User: This site poses a mixed chemical problem. Greasy patches lie beside acidic side chains and stretches of exposed backbone, so a binder has to bury oily surface while also satisfying charge and hydrogen bonds. The target is a PIN domain-containing protein from Alphaproteobacteria, and the binder is an 88-residue minibinder.
Target sequence: MRHLLLDTHAWAWSMTADIRLSATAIAAIEQAETVSISAISLFEIGQKVRFGKWPEMAPFLDQLIPLAKEQGGRLLEVSLETSLLAATLAWDHRDPFDRIIAATAITRGLQLISTDSGFAALAVMQKWPGLVW
Starting binder sequence: MDESEIKLKLFRARLKFFREFKEEFLPVISEFVKDKDVDAFRKVVRELKERNNKKLVKLLLRIFWLLLKENGLDMSYEEFLKLVEEDE
How does the starting binder meet the site?

Model: With two helices. On helix 1, binder Leu8, Phe11 and Leu15 cover a greasy strip that includes target Ile29 and Val35, while Arg12, Arg14 and Lys22 hydrogen-bond to target backbone. On helix 3, binder Arg62, Ile63, Trp65 and Leu66 lie near target Phe60, Gln63 and Leu67. All of this is computed, structures and outcomes alike: a stronger or weaker binder here is a forecast, not a laboratory result.

User: Take Lys22Asn on helix 1 together with Arg62Tyr on helix 3. What happens?

Model: This variant is predicted to impair binding severely, so the starting design remains the running best. Lys22 hydrogen-bonds to the backbone of target Thr16, and Arg62 hydrogen-bonds to target Gln63 and lies against target Leu67. The model finds no dependable placement for the variant. Both replacements remove a positive charge, which may matter beside this acidic surface, but the pair can't be separated.

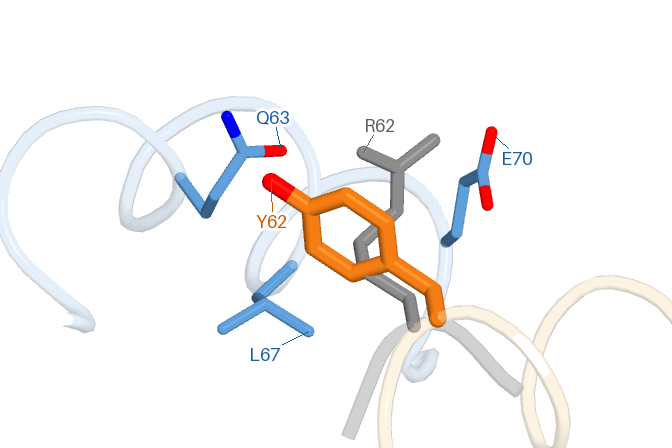
Arg62Tyr laid onto the earlier design's pose, with the old side chain gray, the new one orange, and target Gln63, Leu67 and Glu70 blue. The close-ups each come from a single predicted structure, whose polar contacts are dashed; the description keeps to bonds found in a majority of the models.

User: And Arg14Phe, in the middle of helix 1?

Model: It is expected to be a far weaker binder, and the running best is unchanged. The Arg14 side chain hydrogen-bonds to the backbone of target Ser14 and Met15. Phenylalanine's side chain can't form such bonds, which probably explains much of the loss, though the variant has no reliable pose to inspect.

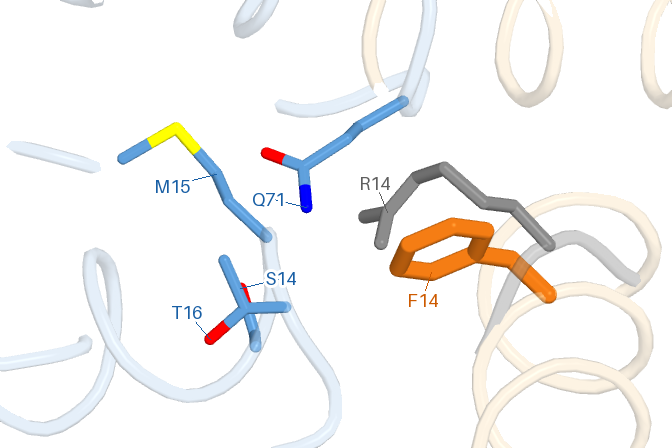
Arg14Phe near target Ser14, Met15, Thr16 and Gln71.

User: Next, Arg19Thr on helix 1 with Leu66Tyr on helix 3.

Model: Binding is predicted to be impaired by a wide margin, and the starting design still leads. Arg19 forms a salt bridge with target Glu30 and covers target Ile26; Leu66 rests on target Phe60 and Gln63. Threonine is short and uncharged, so it can't keep that salt bridge. How much Leu66Tyr contributes is unknown, because the two were changed together and the new pose is unreliable.

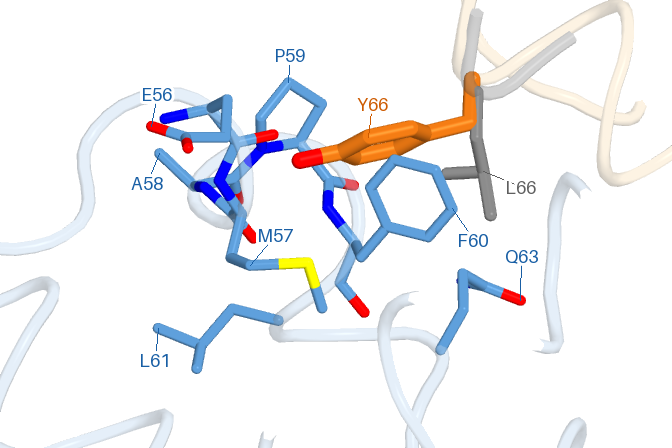
Leu66Tyr laid onto the earlier design's pose, with target residues Glu56 to Leu61 and Gln63.

User: What about Leu67Ala plus Glu70Val, both on helix 3?

Model: The pair is expected to make a weaker binder, so neither is kept. Binder Leu67 sits against target Thr16, while binder Glu70 only grazes target Glu56 and Pro59. Alanine offers less greasy surface than leucine, a plausible cause, but Glu70Val came with it and no trustworthy pose helps divide the blame.

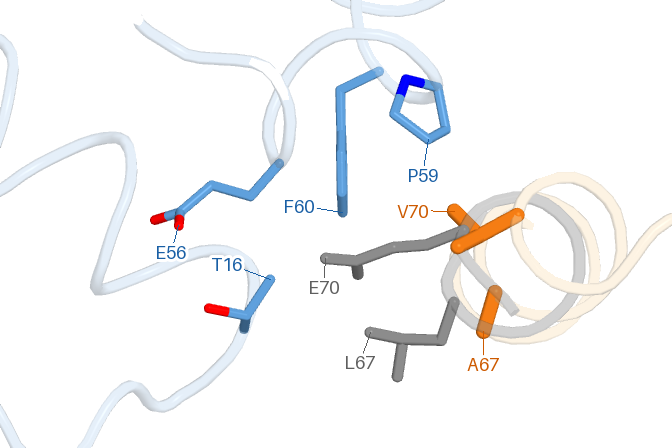
Leu67Ala and Glu70Val near target Thr16, Glu56, Pro59 and Phe60.

User: Leu15Ile on helix 1 swaps one greasy residue for another of the same size. Does it matter?

Model: Yes: it is predicted to impair binding, and the running best stands. Leu15 touches target Ser14, Ala17 and Ile29; Ile15 keeps Ser14 and Ile29 but loses Ala17. Since size and polarity barely change, the side chain's shape is the likelier issue.

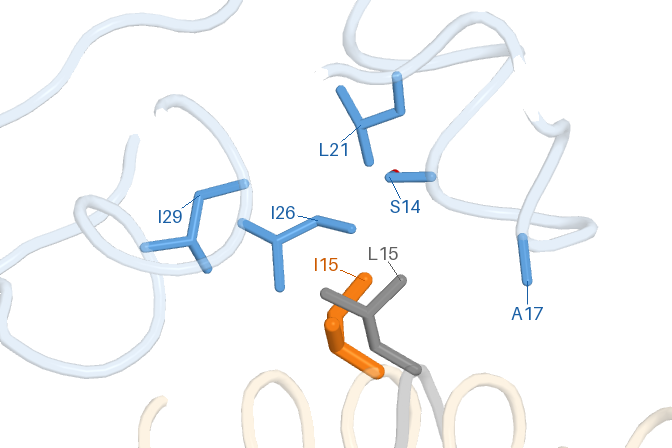
Leu15Ile near target Ser14, Ala17, Leu21, Ile26 and Ile29.

User: Now Arg12Lys, also on helix 1. The positive charge stays.

Model: This replacement is predicted to improve binding, so it is carried forward into a new running best. Arg12 hydrogen-bonds to the backbone of target Ile29, Glu30 and Ala32; Lys12 keeps the bonds to Glu30 and Ala32 and still lies against Glu30. Lysine retains the charge that suits Glu30, but the contacts don't explain why it should do better with one bond fewer.

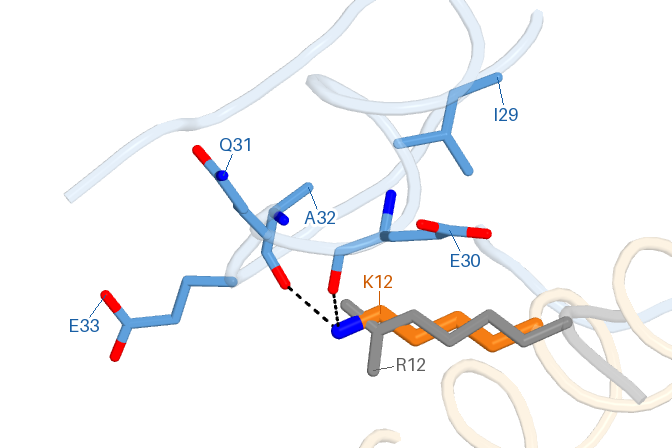
Arg12Lys near target Ile29, Glu30, Gln31, Ala32 and Glu33.

User: On that background, try Lys58Arg and Leu59Phe, neighbors on helix 3.

Model: Together they are expected to give a stronger binder, and both are carried forward. Position 58 has no steady contact with the target before or after. Leu59 touches target Glu70 and Gln71, whereas Phe59 covers target Phe60, Gln63 and Leu67. A large aromatic ring suits that greasier surface, so Phe59 is the likelier contributor, though the pair was never split. Elsewhere, Arg62 gains a hydrogen bond to the backbone of target Pro59, while Arg14 loses its bond to the backbone of Ser14.

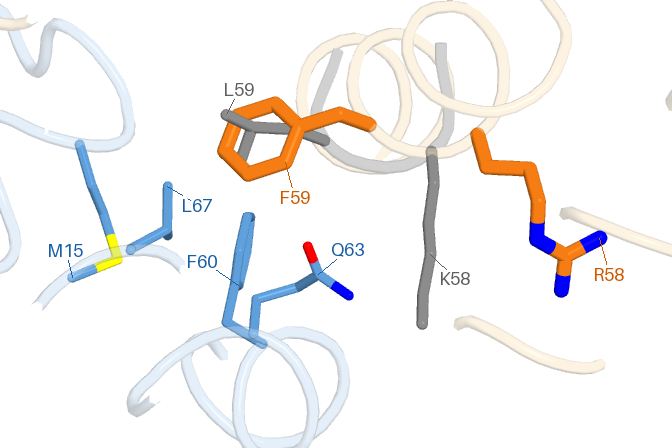
Lys58Arg and Leu59Phe, with the old binder laid onto the new pose, near target Met15, Phe60, Gln63 and Leu67.

User: Does Ile63Val on helix 3, a slightly smaller greasy residue, change anything?

Model: It is predicted to impair binding and isn't kept. Ile63 and Val63 both touch target Thr16, so the listed contact survives; the slightly smaller side chain may simply bury less. Binder Arg58 gains a salt bridge with target Asp62, but that doesn't rescue the variant.

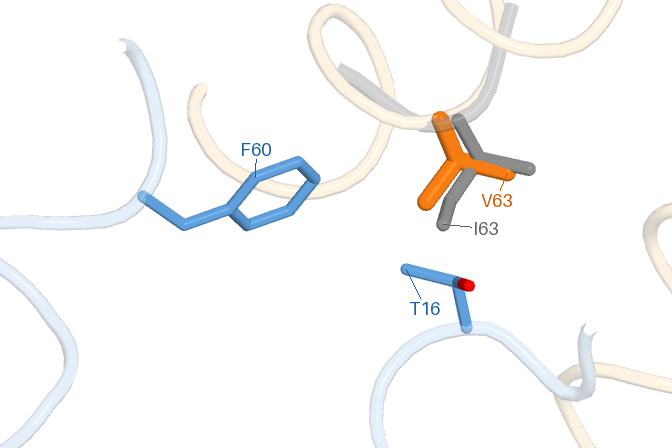
Ile63Val near target Thr16 and Phe60.

User: Then Trp65Arg, further along helix 3.

Model: A much weaker binder is expected, and the running best holds. Trp65 lies over target Glu56 and Pro59. Arginine could in principle pair with Glu56, but it gives up the broad aromatic surface, which is probably the greater loss. No confident placement emerges to show where Arg65 goes.

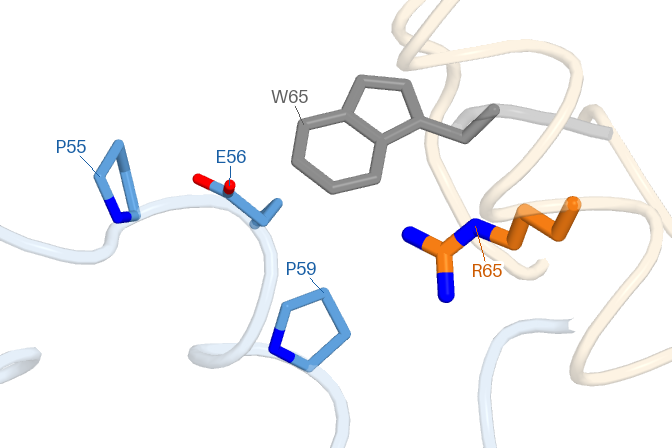
Trp65Arg near target Pro55, Glu56 and Pro59.

User: What do Ser4Lys and Lys7Glu do together, near the start of helix 1?

Model: They are predicted to impair binding badly, so both are dropped. Position 4 has no steady target contact either way. The Lys7 side chain hydrogen-bonds to the backbone of target Lys69 and touches Gly72; Glu7 touches Gly72 and Gly73, and its own backbone bonds to that of Gly73. A negative side chain probably fits poorly near target Glu70, but this pair alone can't prove position 7 responsible.

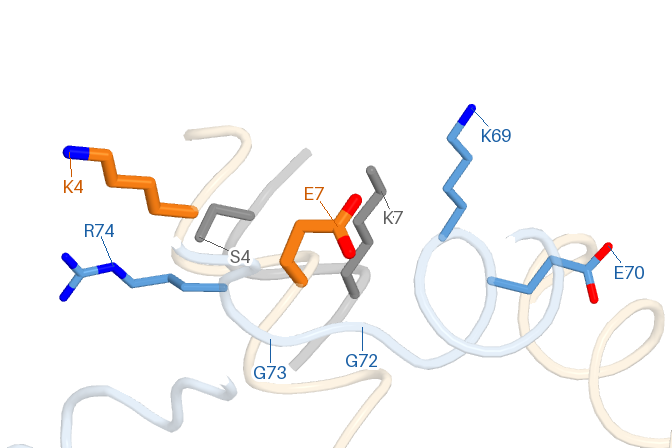
Ser4Lys and Lys7Glu near target Lys69, Glu70, Gly72, Gly73 and Arg74.

User: Leu67Phe puts a bigger greasy residue on helix 3. How does it fare?

Model: It is expected to be a weaker binder, and leucine stays. Leu67 has no steady target contact in this pose, and Phe67 only brushes target Thr16 and Ala17. Meanwhile binder Leu15 loses Ala17 and Leu21, and Arg19 loses Ala17. The added bulk may disturb neighbors that were already well placed.

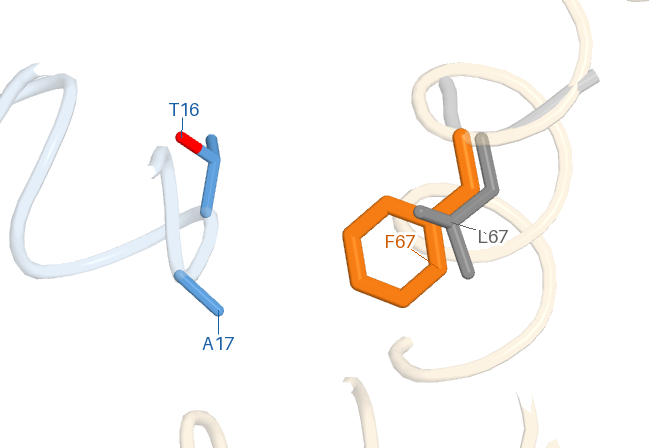
Leu67Phe near target Thr16 and Ala17.

User: And the reverse kind of change on helix 1, Phe18Leu?

Model: This one is predicted to improve binding, and it joins the running best. Phe18 and Leu18 alike make only faint contact with target Met15 and Ala17. Other contacts shift both ways: binder Arg14 now covers target Leu67 and Ile63 reaches Phe60, while Lys7 loses Gly72. Leucine's smaller size may ease the fit, but the contacts don't settle it.

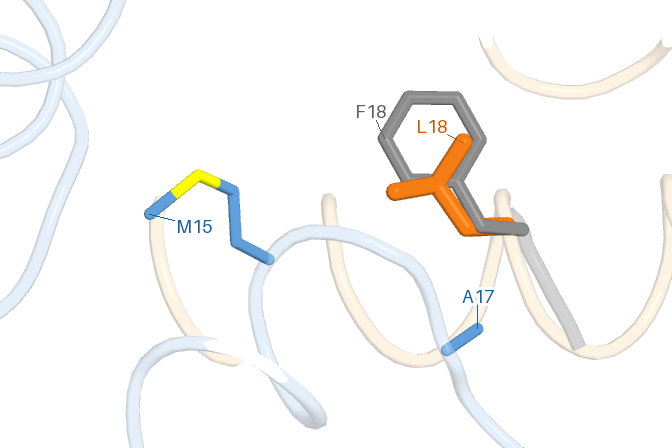
Phe18Leu near target Met15 and Ala17.

User: Suppose Lys7Glu is tested alone on this background.

Model: Binding is again predicted to be impaired by a large margin, so Lys7 remains. Its side-chain hydrogen bond to the backbone of target Lys69 disappears; Glu7 instead touches Gly72 and bonds backbone to backbone with Gly73. The whole pose shifts, and binder Phe11 loses target Ser14. Reversing the charge is harmful here without any help from Ser4Lys, consistent with repulsion near target Glu70.

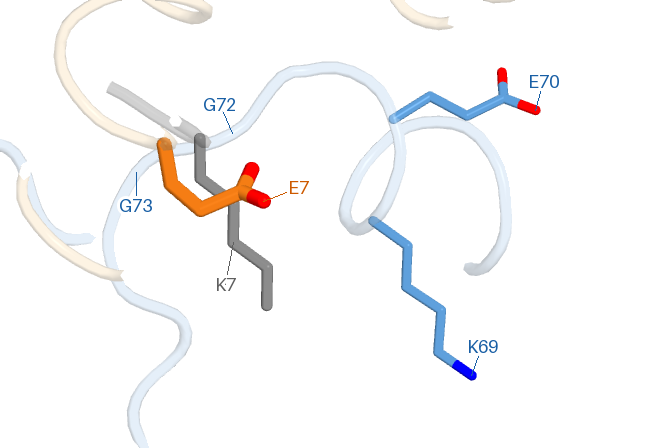
Lys7Glu near target Lys69, Glu70, Gly72 and Gly73.

User: Trp65Arg can be retried on this background too. Same answer?

Model: The same direction: it is expected to be a weaker binder, though the predicted loss is less severe than before. Tryptophan is kept. Trp65 covers target Glu56 and Pro59, while Arg65 barely reaches Pro59. Binder Lys69 gains a salt bridge with target Glu56, yet that doesn't make up for what is probably lost aromatic surface.

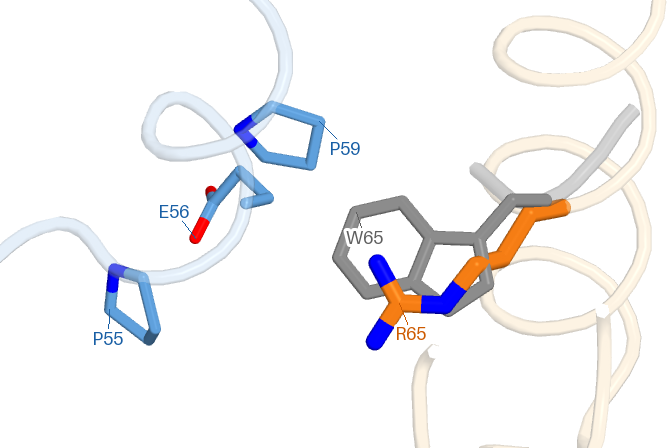
Trp65Arg on the later background, near target Pro55, Glu56 and Pro59.

User: What if Leu66Gly strips the side chain from its neighbor?

Model: The variant is predicted to impair binding, leaving the running best in place. Leu66 touches target Thr16, Glu56 and Phe60; Gly66 has no steady contact. Glycine has no side chain to bury, which accounts simply for the loss.

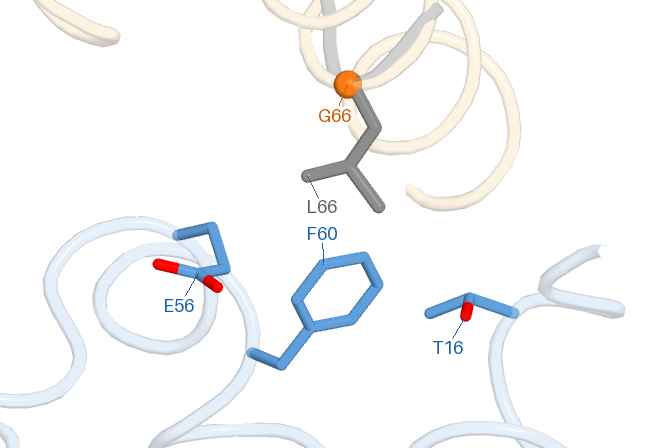
Leu66Gly near target Thr16, Glu56 and Phe60.

User: Finally for position 7, Lys7Arg, which keeps the positive charge?

Model: Binding is predicted to stay about the same, so the replacement isn't carried forward. Arg7 keeps the side-chain hydrogen bond to the backbone of target Lys69 and adds contact with Glu70, while binder Arg62 loses Gln63. Retaining the positive charge probably explains why so little changes.

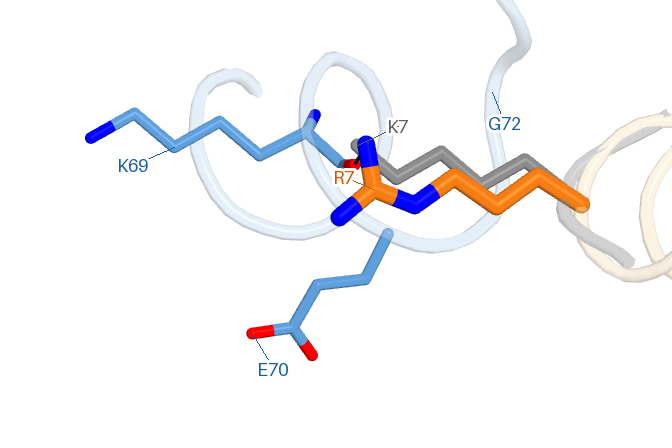
Lys7Arg near target Lys69, Glu70 and Gly72.

User: Which design comes out best overall?

Model: The one carrying Arg12Lys, Phe18Leu, Lys58Arg and Leu59Phe. It is expected to be a far stronger binder than the starting design, with a confident predicted interface.
Final binder sequence: MDESEIKLKLFKARLKFLREFKEEFLPVISEFVKDKDVDAFRKVVRELKERNNKKLVRFLLRIFWLLLKENGLDMSYEEFLKLVEEDE

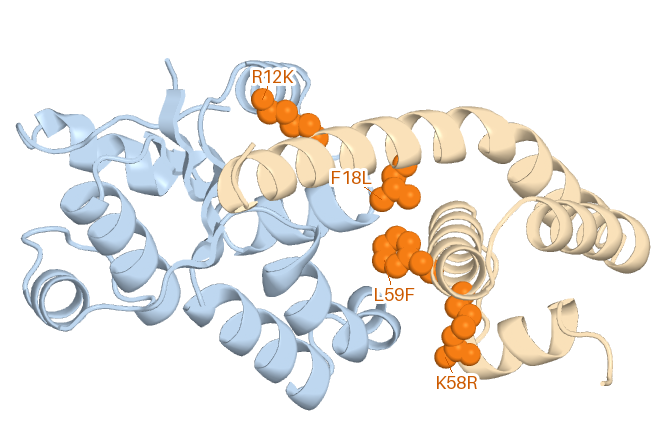
The whole final complex, target pale blue and binder pale orange, with the side chains that differ from the start as orange spheres.

User: So what does this target want from a binder?

Model: The predictions favor two cooperating helices. On helix 1, position 7 needs a positive side chain: lysine and arginine come out level, while glutamate is strongly disfavored. Lysine is preferred at 12, near target Glu30, and arginine over phenylalanine at 14. Position 15 favors leucine over isoleucine, and 18 favors leucine over phenylalanine. Leu8 and Phe11 cover the greasy strip around target Val35, but were never varied.

On helix 3, the predictions favor greasy side chains facing target Thr16, Glu56, Pro59 and Phe60: isoleucine at 63, tryptophan at 65 and leucine at 66. Phenylalanine at 59 looks useful, though it arrived with Lys58Arg. Leucine at 67 is better left alone, since phenylalanine is unfavorable and alanine did poorly alongside Glu70Val.

Some lessons stay tentative. Lys22, Arg19 and Arg62 appear valuable for their polar contacts, but each was replaced only as part of a pair. Binder Glu70 ends up near target Asp18, a like charge that may be worth relieving; its one replacement came with Leu67Ala, so that question is open. Above all, avoid negative charge near target Glu70, and avoid trimming the greasy face of helix 3.